Q: What chemical problem does this site on MraZ, a transcriptional regulator from Algimonas, pose?

A: The surface is mostly helical and mixes hydrophobic side chains with charged and polar ones. A binder has to cover the greasy parts without stranding polar groups away from water. Structures and binding effects here are all computed, not measured.

Q: The target sequence is: MFLSTSTNTIDAKGRTSVPSAFRDTVGDDAAIFVWPSMRGEFLEGGGKALMESIQCEIFDRVSDGSLSPEQAEAQQVMLLGEARRLGYDKTGRFVLPEAFRDHAALTDAATFVGLGNRFQIWNPAAHENRKAEMRERVKNTPLVMGIVRPS

The starting minibinder, our first parent, is: SQDARFEMLFQLLKDQIEFYLEYYSPDDDDESRLQYRRIMRQLKKVYQHASTDAQKEEVASLRRDFLAQ

The predicted pose of the binder on its target:
């Protein structure tokens, strides 16, 4: 699982690092798959298992009729067509494409946010604002951890 | 739209086979074996969606190419 939040610098050539905890999750593949989010100015990503999961879900829904061929093509273009495989070295260094840095408004640092089977990459200031917003949502919602729901 | 569904499934299957050959090894990795079995199940499913002899032959040819890898 991709867990924890960490912030790494981006150098003048656009190089940054995949957090060591994320590298443990990716394993020997030594690569991440990243795409610009359609939901905001941040990047979405995961390992090859996430990419397989997305492809399998599209296939299954076309096969069972819950997704039309036209809808499947749109998802291929918007997710798979925009995705990049980014290989990293032994210390987790990789080049984050300029188009991705532009989409997420990244300059000298990037915040990596683990979300279980996937992660996000954020501008650090934007992530702090988003985190404050999420903290307010949690105050008004029963927490999953250690809370027993009534039947 | 039966033909359109078949063509989309066939294209999705080809893309997934290409992804498998690029990023997985058929060697001892448990995940690679799992994905190999999934592709074999998808081949069977696409064959079941084929309605013409030409479509069935396309799937059979793809299967032969995959097994020869």
């Amino acid at each position: 699982m991709f867990l924890s939040t960490s912030t790494n610098t981006i150098d003048a050539k656009g190089r940054t690092s995949v957090p060591s905890a994320f590298r443990d999750t990716v394993g020997d593949d030594a690569a991440i798959f990243v795409w610009p989010s359609m939901r905001g100015e941040f990047l979405e990503g995961g390992g090859k298992a996430l990419m397989e999961s997305i492809q399998c879900e599209i296939f299954d829904r076309v096969s069972d009729g819950s997704l039309s061929p036209e809808q499947a093509e749109a998802q291929q273009v918007m997710l798979l067509g925009e995705a990049r495989r980014l290989g990293y070295d032994k210390t987790g260094r990789f080049v984050l494409p300029e188009a991705f840095r532009d989409h997420a408004a990244l300059t000298d640092a990037a915040t990596f946010v683990g979300l279980g089977n996937r992660f996000q990459i954020w501008n650090p200031a934007a992530h702090e604002n988003r985190k404050a917003e999420m903290r307010e949502r949690v105050k008004n919602t029963p927490l999953v951890m250690g809370i027993v729901r009534p039947s | 739209s039966q033909d359109a569904r078949f063509e989309m499934l066939f294209q999705l299957l080809k893309d997934q086979i290409e992804f498998y050959l690029e990023y997985y090894s058929p060697d001892d990795d448990d995940e690679s074996r799992l994905q190999y079995r999934r592709i074999m199940r998808q081949l069977k499913k696409v064959y079941q969606h084929a309605s013409t002899d030409a479509q069935k032959e396309e799937v059979a040819s793809l299967r032969r190419d995959f097994l020869a890898q």

How do they meet?

A: Binder helix 1 runs from target Val62 and Pro69, past Phe59, to Phe33 and Lys48. Helix 2 meets target Glu52, Phe59 and Ser63.

Q: What does A4V/L12E/Q42L/K45E do?

A: It brings a large predicted loss, with no reliable binding mode. In the parent, Leu12 in helix 1 rests against target Ile58, Phe59 and Gln76, Gln42 and Lys45 also meet Phe59, and Ala4 grazes Pro69. Carboxylates beside that hydrophobic patch are plausibly costly, though no substitution is isolated.

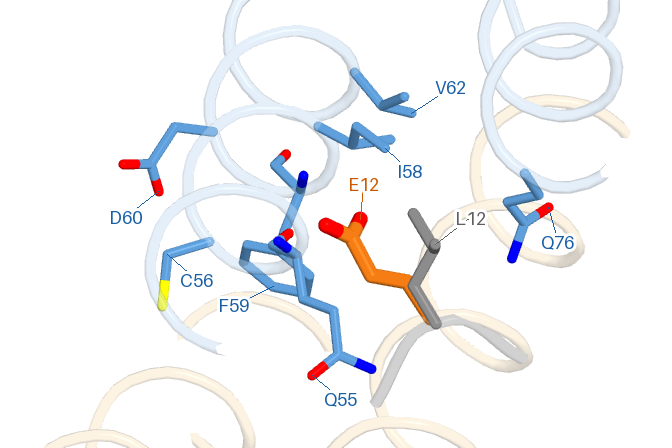
L12E laid onto the parent's pose near target Ile58, Phe59 and Gln76, with the old side chain gray, the new one orange and target residues blue. The close-ups each come from a single predicted structure, whose polar contacts are dashed; the text follows the consensus of the predictions, so the two can differ.

Q: And Q11E/D15G/R38K?

A: Predicted affinity rises, and this becomes the parent. In helix 2, Lys38 keeps the arginine's salt bridge to target Glu52 but leaves Cys56. In helix 1, position 11 still has no steady partner, and Gly15 only brushes target Gln55. The contacts don't explain the gain.

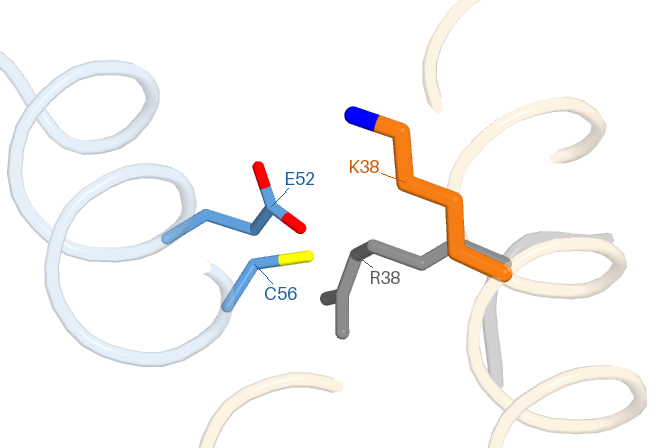
R38K with target Glu52 and Cys56.

Q: What about L13E/E31F?

A: The pair is expected to hurt badly, and the binder has no dependable placement. Leu13 in helix 1 only skims target Phe59 in the parent, as Glu31 in helix 2 does Lys48 and Ala49. Leu13 may instead help hold the binder's helices together, a job that suits glutamate poorly.

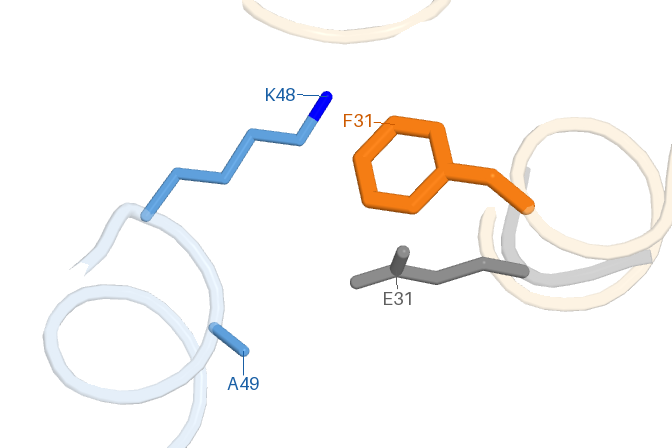
E31F laid onto the parent's pose by target Lys48 and Ala49.

Q: How does Q16Y/Q35R fare?

A: Predicted affinity is about the same, so the parent stays. Tyr16 in helix 1 extends from target Gln55 to Cys56 and hydrogen-bonds to Glu52, while Arg35 in helix 2 adds a salt bridge to that glutamate. Such exposed polar pairings may barely repay the water they displace.

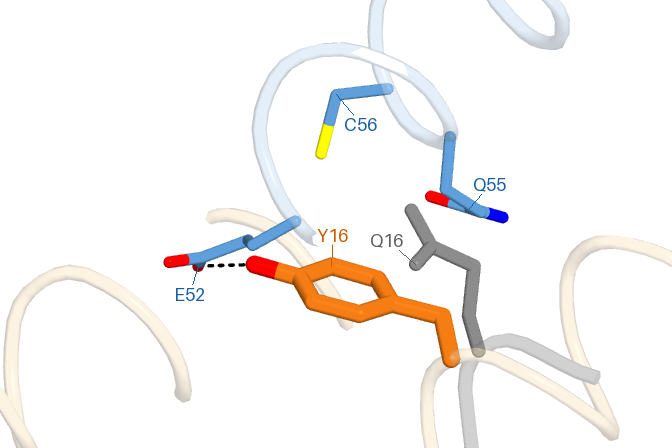
Q16Y with target Glu52, Gln55 and Cys56.

Q: And D3V/K14Q/Q16N/D29N?

A: There is no real predicted change, and nothing is kept. The shorter Asn16 still reaches target Gln55. Binder positions 3 and 14 in helix 1 and 29 in the loop have no steady target contact before or after.

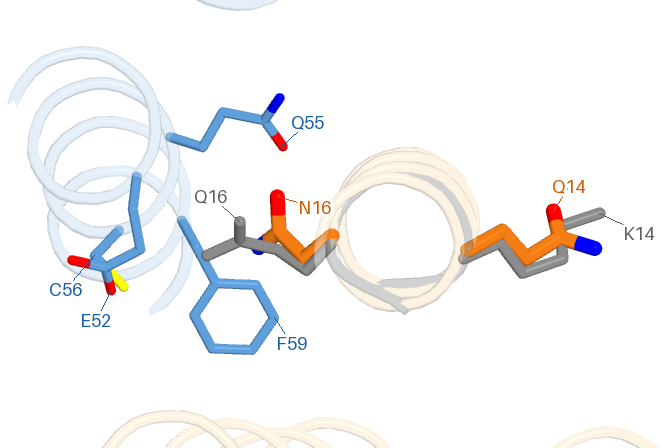
Q16N and K14Q, with target Glu52, Gln55, Cys56 and Phe59.

Q: What happens with A4L/L13P?

A: It is predicted to destabilize the complex greatly, leaving the docking uncertain. The parent's Ala4 lies against target Pro69, where leucine may be too bulky. Pro13 lacks the backbone NH that the middle of a helix needs, so distortion of helix 1 is another likely cause.

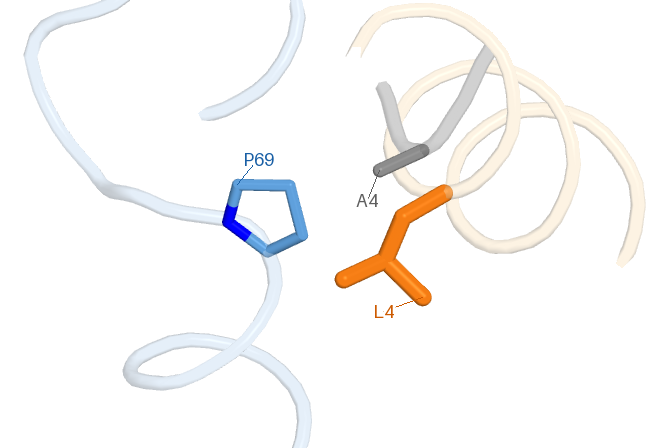
A4L beside target Pro69.

Q: What about F19L/Q35R?

A: The variant is predicted to bind far more weakly. Phe19 in helix 1 nestles among target Phe33, Met51 and Lys48, whereas Leu19 reaches only Glu52. Arg35 again bridges to Glu52. Since it appeared earlier without a net loss, the missing aromatic ring is the likelier cause.

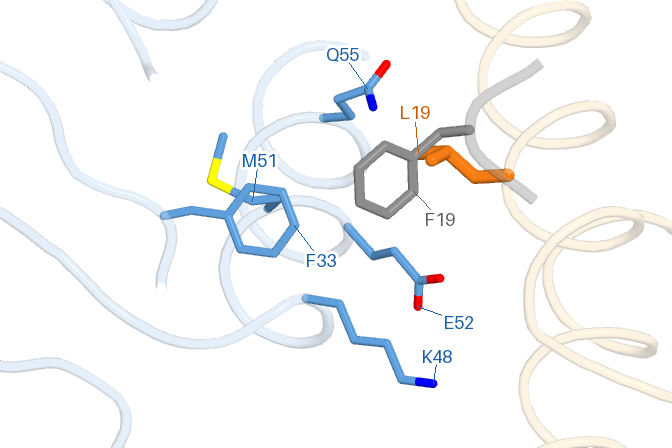
F19L with target Phe33, Lys48, Met51, Glu52 and Gln55.

Q: And Q16V/V46P?

A: Predicted affinity falls steeply. Val16 keeps target Gln55 and adds Cys56, and Pro46 still touches Phe59 as valine did. But binder His49 loses its hydrogen bond and packing with target Ser63, suggesting that proline disturbs the end of helix 2.

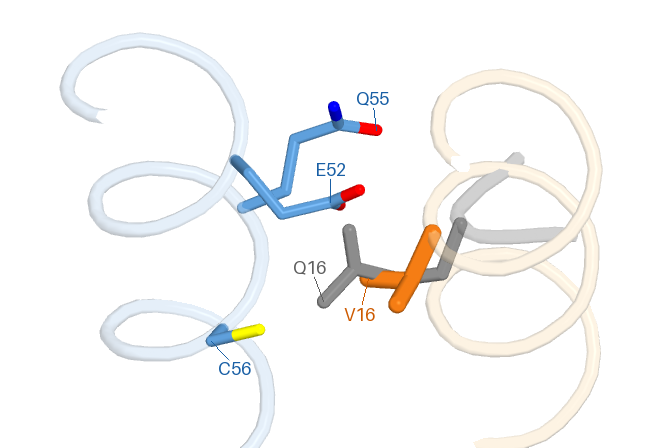
Q16V with target Glu52, Gln55 and Cys56.

Q: How does F19I/V46I do?

A: The predicted loss is large, and no trustworthy arrangement emerges. Branched isoleucine probably cannot copy Phe19's flat fit against target Phe33 and Met51, echoing the leucine variant. The extra carbon at binder position 46, beside target Phe59, may also contribute.

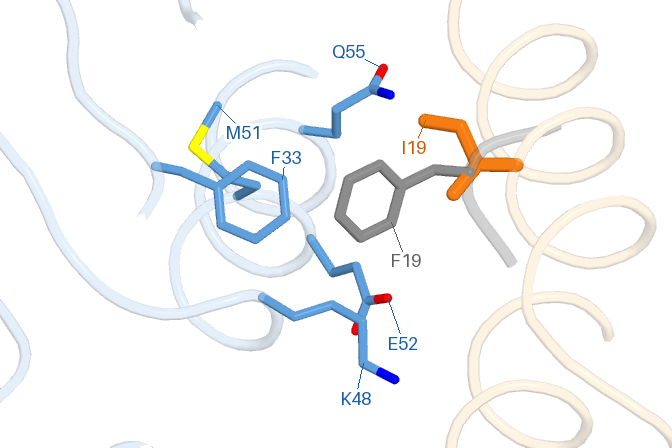
F19I with target Phe33, Lys48, Met51, Glu52 and Gln55.

Q: What does M8K/Q35S do?

A: It gives a predicted gain and becomes the parent. In helix 1, Lys8 keeps methionine's contacts with target Val62, Pro69 and Ala72, gives up Glu73 and hydrogen-bonds to Gln76. Lysine seems to suit this spot with its greasy stem and polar tip. Ser35 trades packing against target Glu52 for a hydrogen bond, and binder Glu11 and Tyr24 gain bonds to target Gln76 and Glu52, respectively. Either substitution could be responsible.

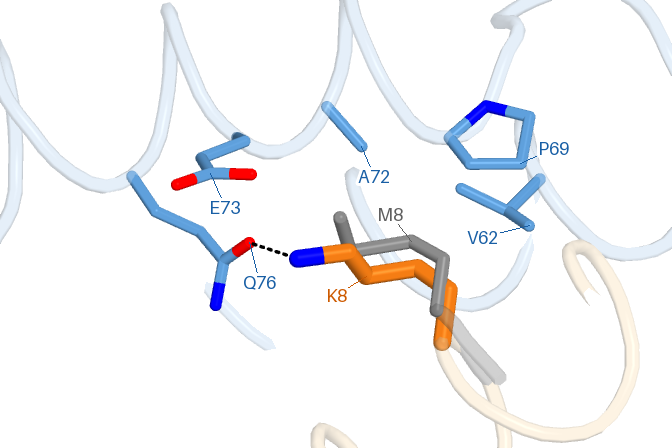
M8K with target Val62, Pro69, Ala72, Glu73 and Gln76.

Q: And R5K/L12V/S35A?

A: Predicted affinity drops sharply, with no clear bound position. The parent's Arg5 bonds to the backbone of target Val62, and Ser35 to Glu52, which alanine's side chain cannot do. Valine is probably too short to replace Leu12 across target Ile58, Phe59, Val62 and Gln76.

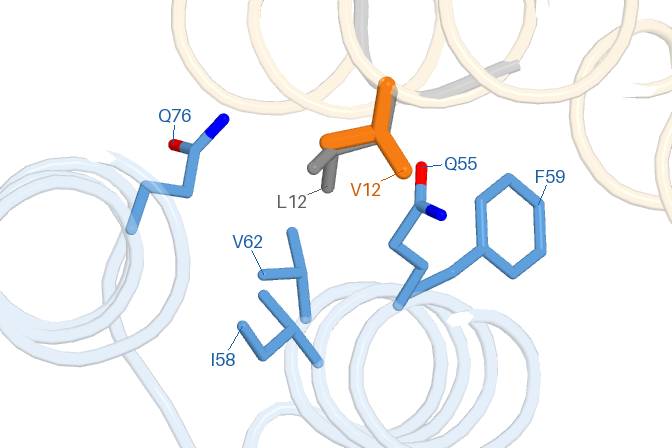
L12V laid onto the parent's pose among target Ile58, Phe59, Val62 and Gln76.

Q: What about K8Q/Y23F?

A: This is expected to hurt. Gln8 retains lysine's contacts, and Phe23, near the end of helix 1, retains tyrosine's with target Phe33, Arg85 and Lys48. However, binder Arg5 and Glu11 lose their hydrogen bonds to target Val62 and Gln76. The missing charge or hydroxyl may matter indirectly.

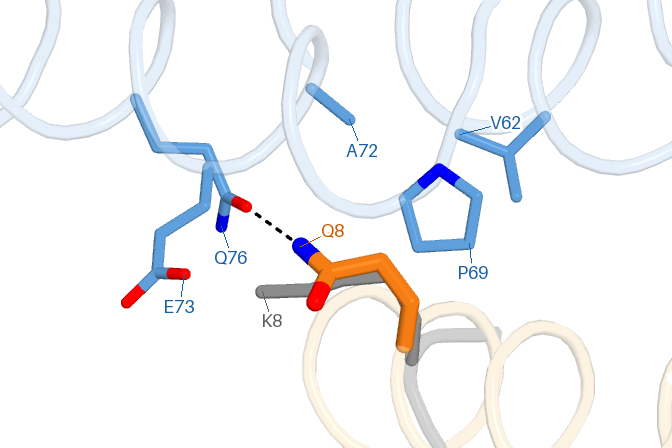
K8Q with target Val62, Pro69, Ala72, Glu73 and Gln76.

Q: How does R5Q/Q16N/D27Y/K45I fare?

A: It is predicted to bind more tightly and becomes the parent. Gln5 bonds to the backbone of both target Val62 and Ser63, where arginine bonded only to Val62. Ile45 in helix 2 replaces lysine against target Phe59, plausibly a better hydrophobic match. Asn16 gives up a bond to the backbone of target Glu52, and Tyr27 in the loop just grazes target Asp29 and Lys48. The credit cannot be divided among them.

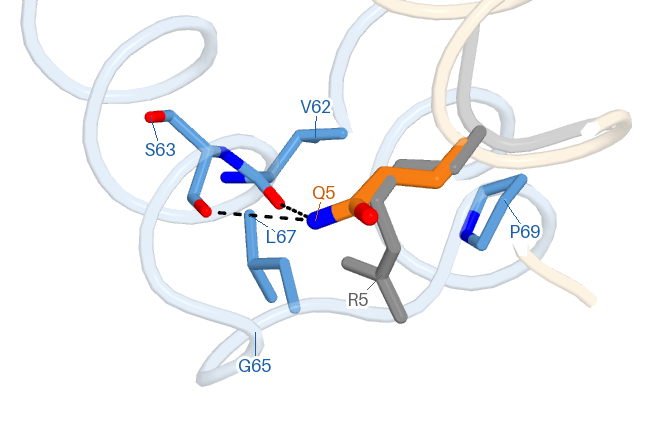
R5Q with target Val62, Ser63, Gly65, Leu67 and Pro69.

Q: And L9Y/R41N/Q42N?

A: A large predicted loss follows, and the binding mode is unresolved. The parent's Leu9 in helix 1 fits against target Phe59, Val62 and Ser63, where tyrosine may be too big. In helix 2, Asn41 cannot make arginine's salt bridge to target Asp60, and Asn42 may fall short of Phe59.

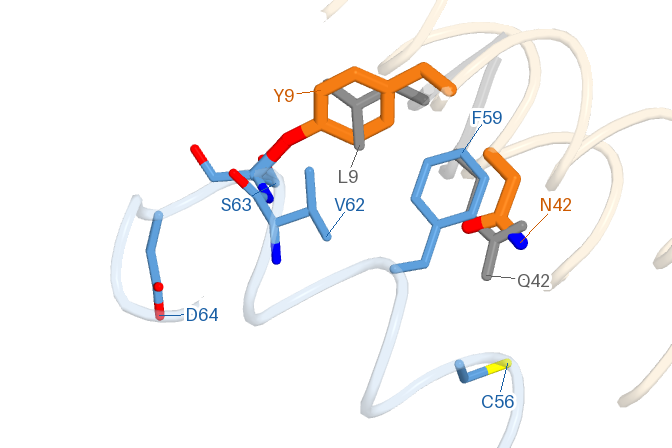
L9Y and Q42N with target Cys56, Phe59, Val62, Ser63 and Asp64.

Q: What happens with N16E/Y27L/E31Q/I45L?

A: The variant is predicted to bind much more weakly. Glu16 contacts target Gln55 and bonds to the backbone of Cys56. Leu27 and Gln31 shed only faint contacts, and Leu45 still meets target Phe59. These contacts explain little, though a new negative charge near target Glu52 could be unfavorable.

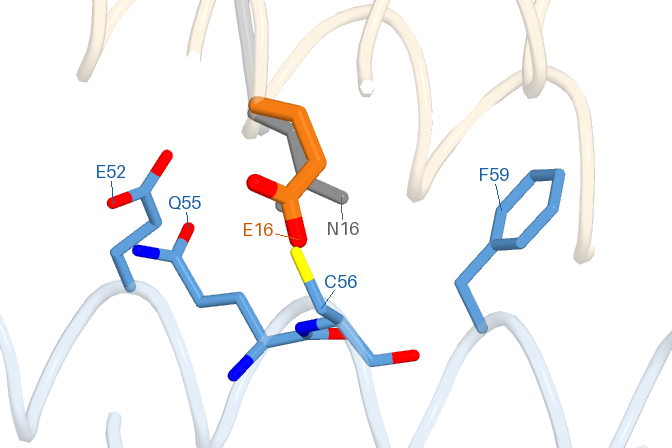
N16E with target Glu52, Gln55, Cys56 and Phe59.

Q: What about L12M/K38F?

A: It is predicted to destabilize the complex. Met12 holds target Ile58 and Phe59 but loses Val62 and Gln76. Phe38 lies against target Glu52 and Cys56 without lysine's salt bridge, and binder Tyr24 loses its bond to Glu52. Poorer hydrophobic coverage and a less satisfied carboxylate could both contribute.

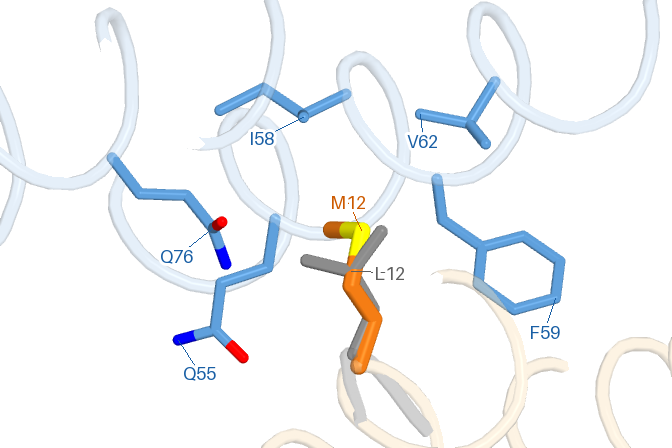
L12M with target Gln55, Ile58, Phe59, Val62 and Gln76.

Q: And Y23R/I45L?

A: Predicted affinity falls a long way. Arg23 keeps the backbone hydrogen bond to target Lys48, but loses the ring's packing against Phe33 and Arg85 and sets a positive charge beside Arg85. Repulsion is a reasonable inference. Leu45 still touches target Phe59, but both variants carrying it lose heavily, so it may share the blame.

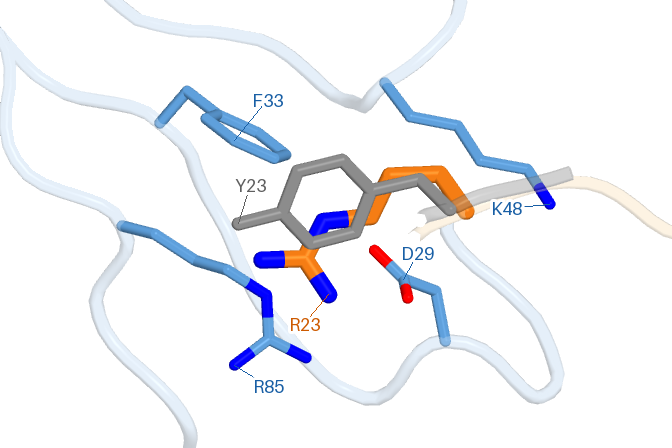
Y23R with target Asp29, Phe33, Lys48 and Arg85.

Q: Which design comes out best?

A: The one combining Q11E/D15G/R38K, M8K/Q35S and R5Q/Q16N/D27Y/K45I. It has a confidently modelled interface and a large predicted gain over the start.

Its sequence is: SQDAQFEKLFELLKGNIEFYLEYYSPYDDDESRLSYRKIMRQLKIVYQHASTDAQKEEVASLRRDFLAQ

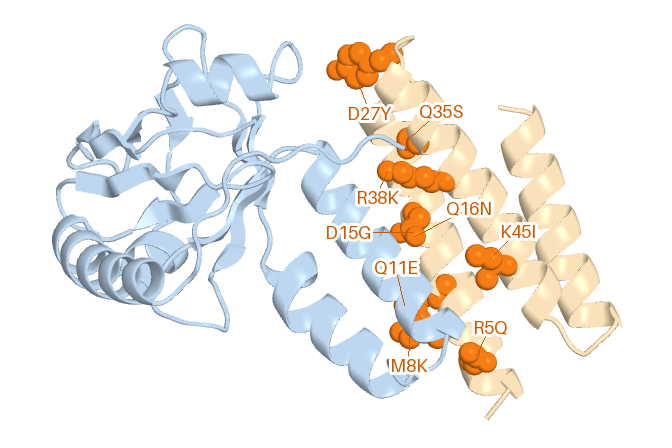
The final complex, with the target pale blue, the binder pale orange and side chains that differ from the start as orange spheres.

Q: What does this target want from a binder?

A: Bearing in mind that the substitutions came in groups, the predictions favor two hydrophobic anchors. Binder Leu9, Leu12, Ile45 and Val46, with Gln42 alongside, cover the patch formed by target Ile58, Phe59 and Val62. The aromatic rings of binder Phe19 and Tyr23 meet target Phe33.

Around these anchors, the predictions favor matched polar groups: binder Gln5 and His49 for the target backbone around Ser63, Lys8 for target Gln76, Arg41 for target Asp60, and Tyr24, Ser35 and Lys38 for target Glu52. Binder position 16 accepts several neutral polar side chains.

They disfavor proline within the helices, charging or resizing the binder's leucines, aliphatic replacements for Phe19, and a positive charge facing target Arg85.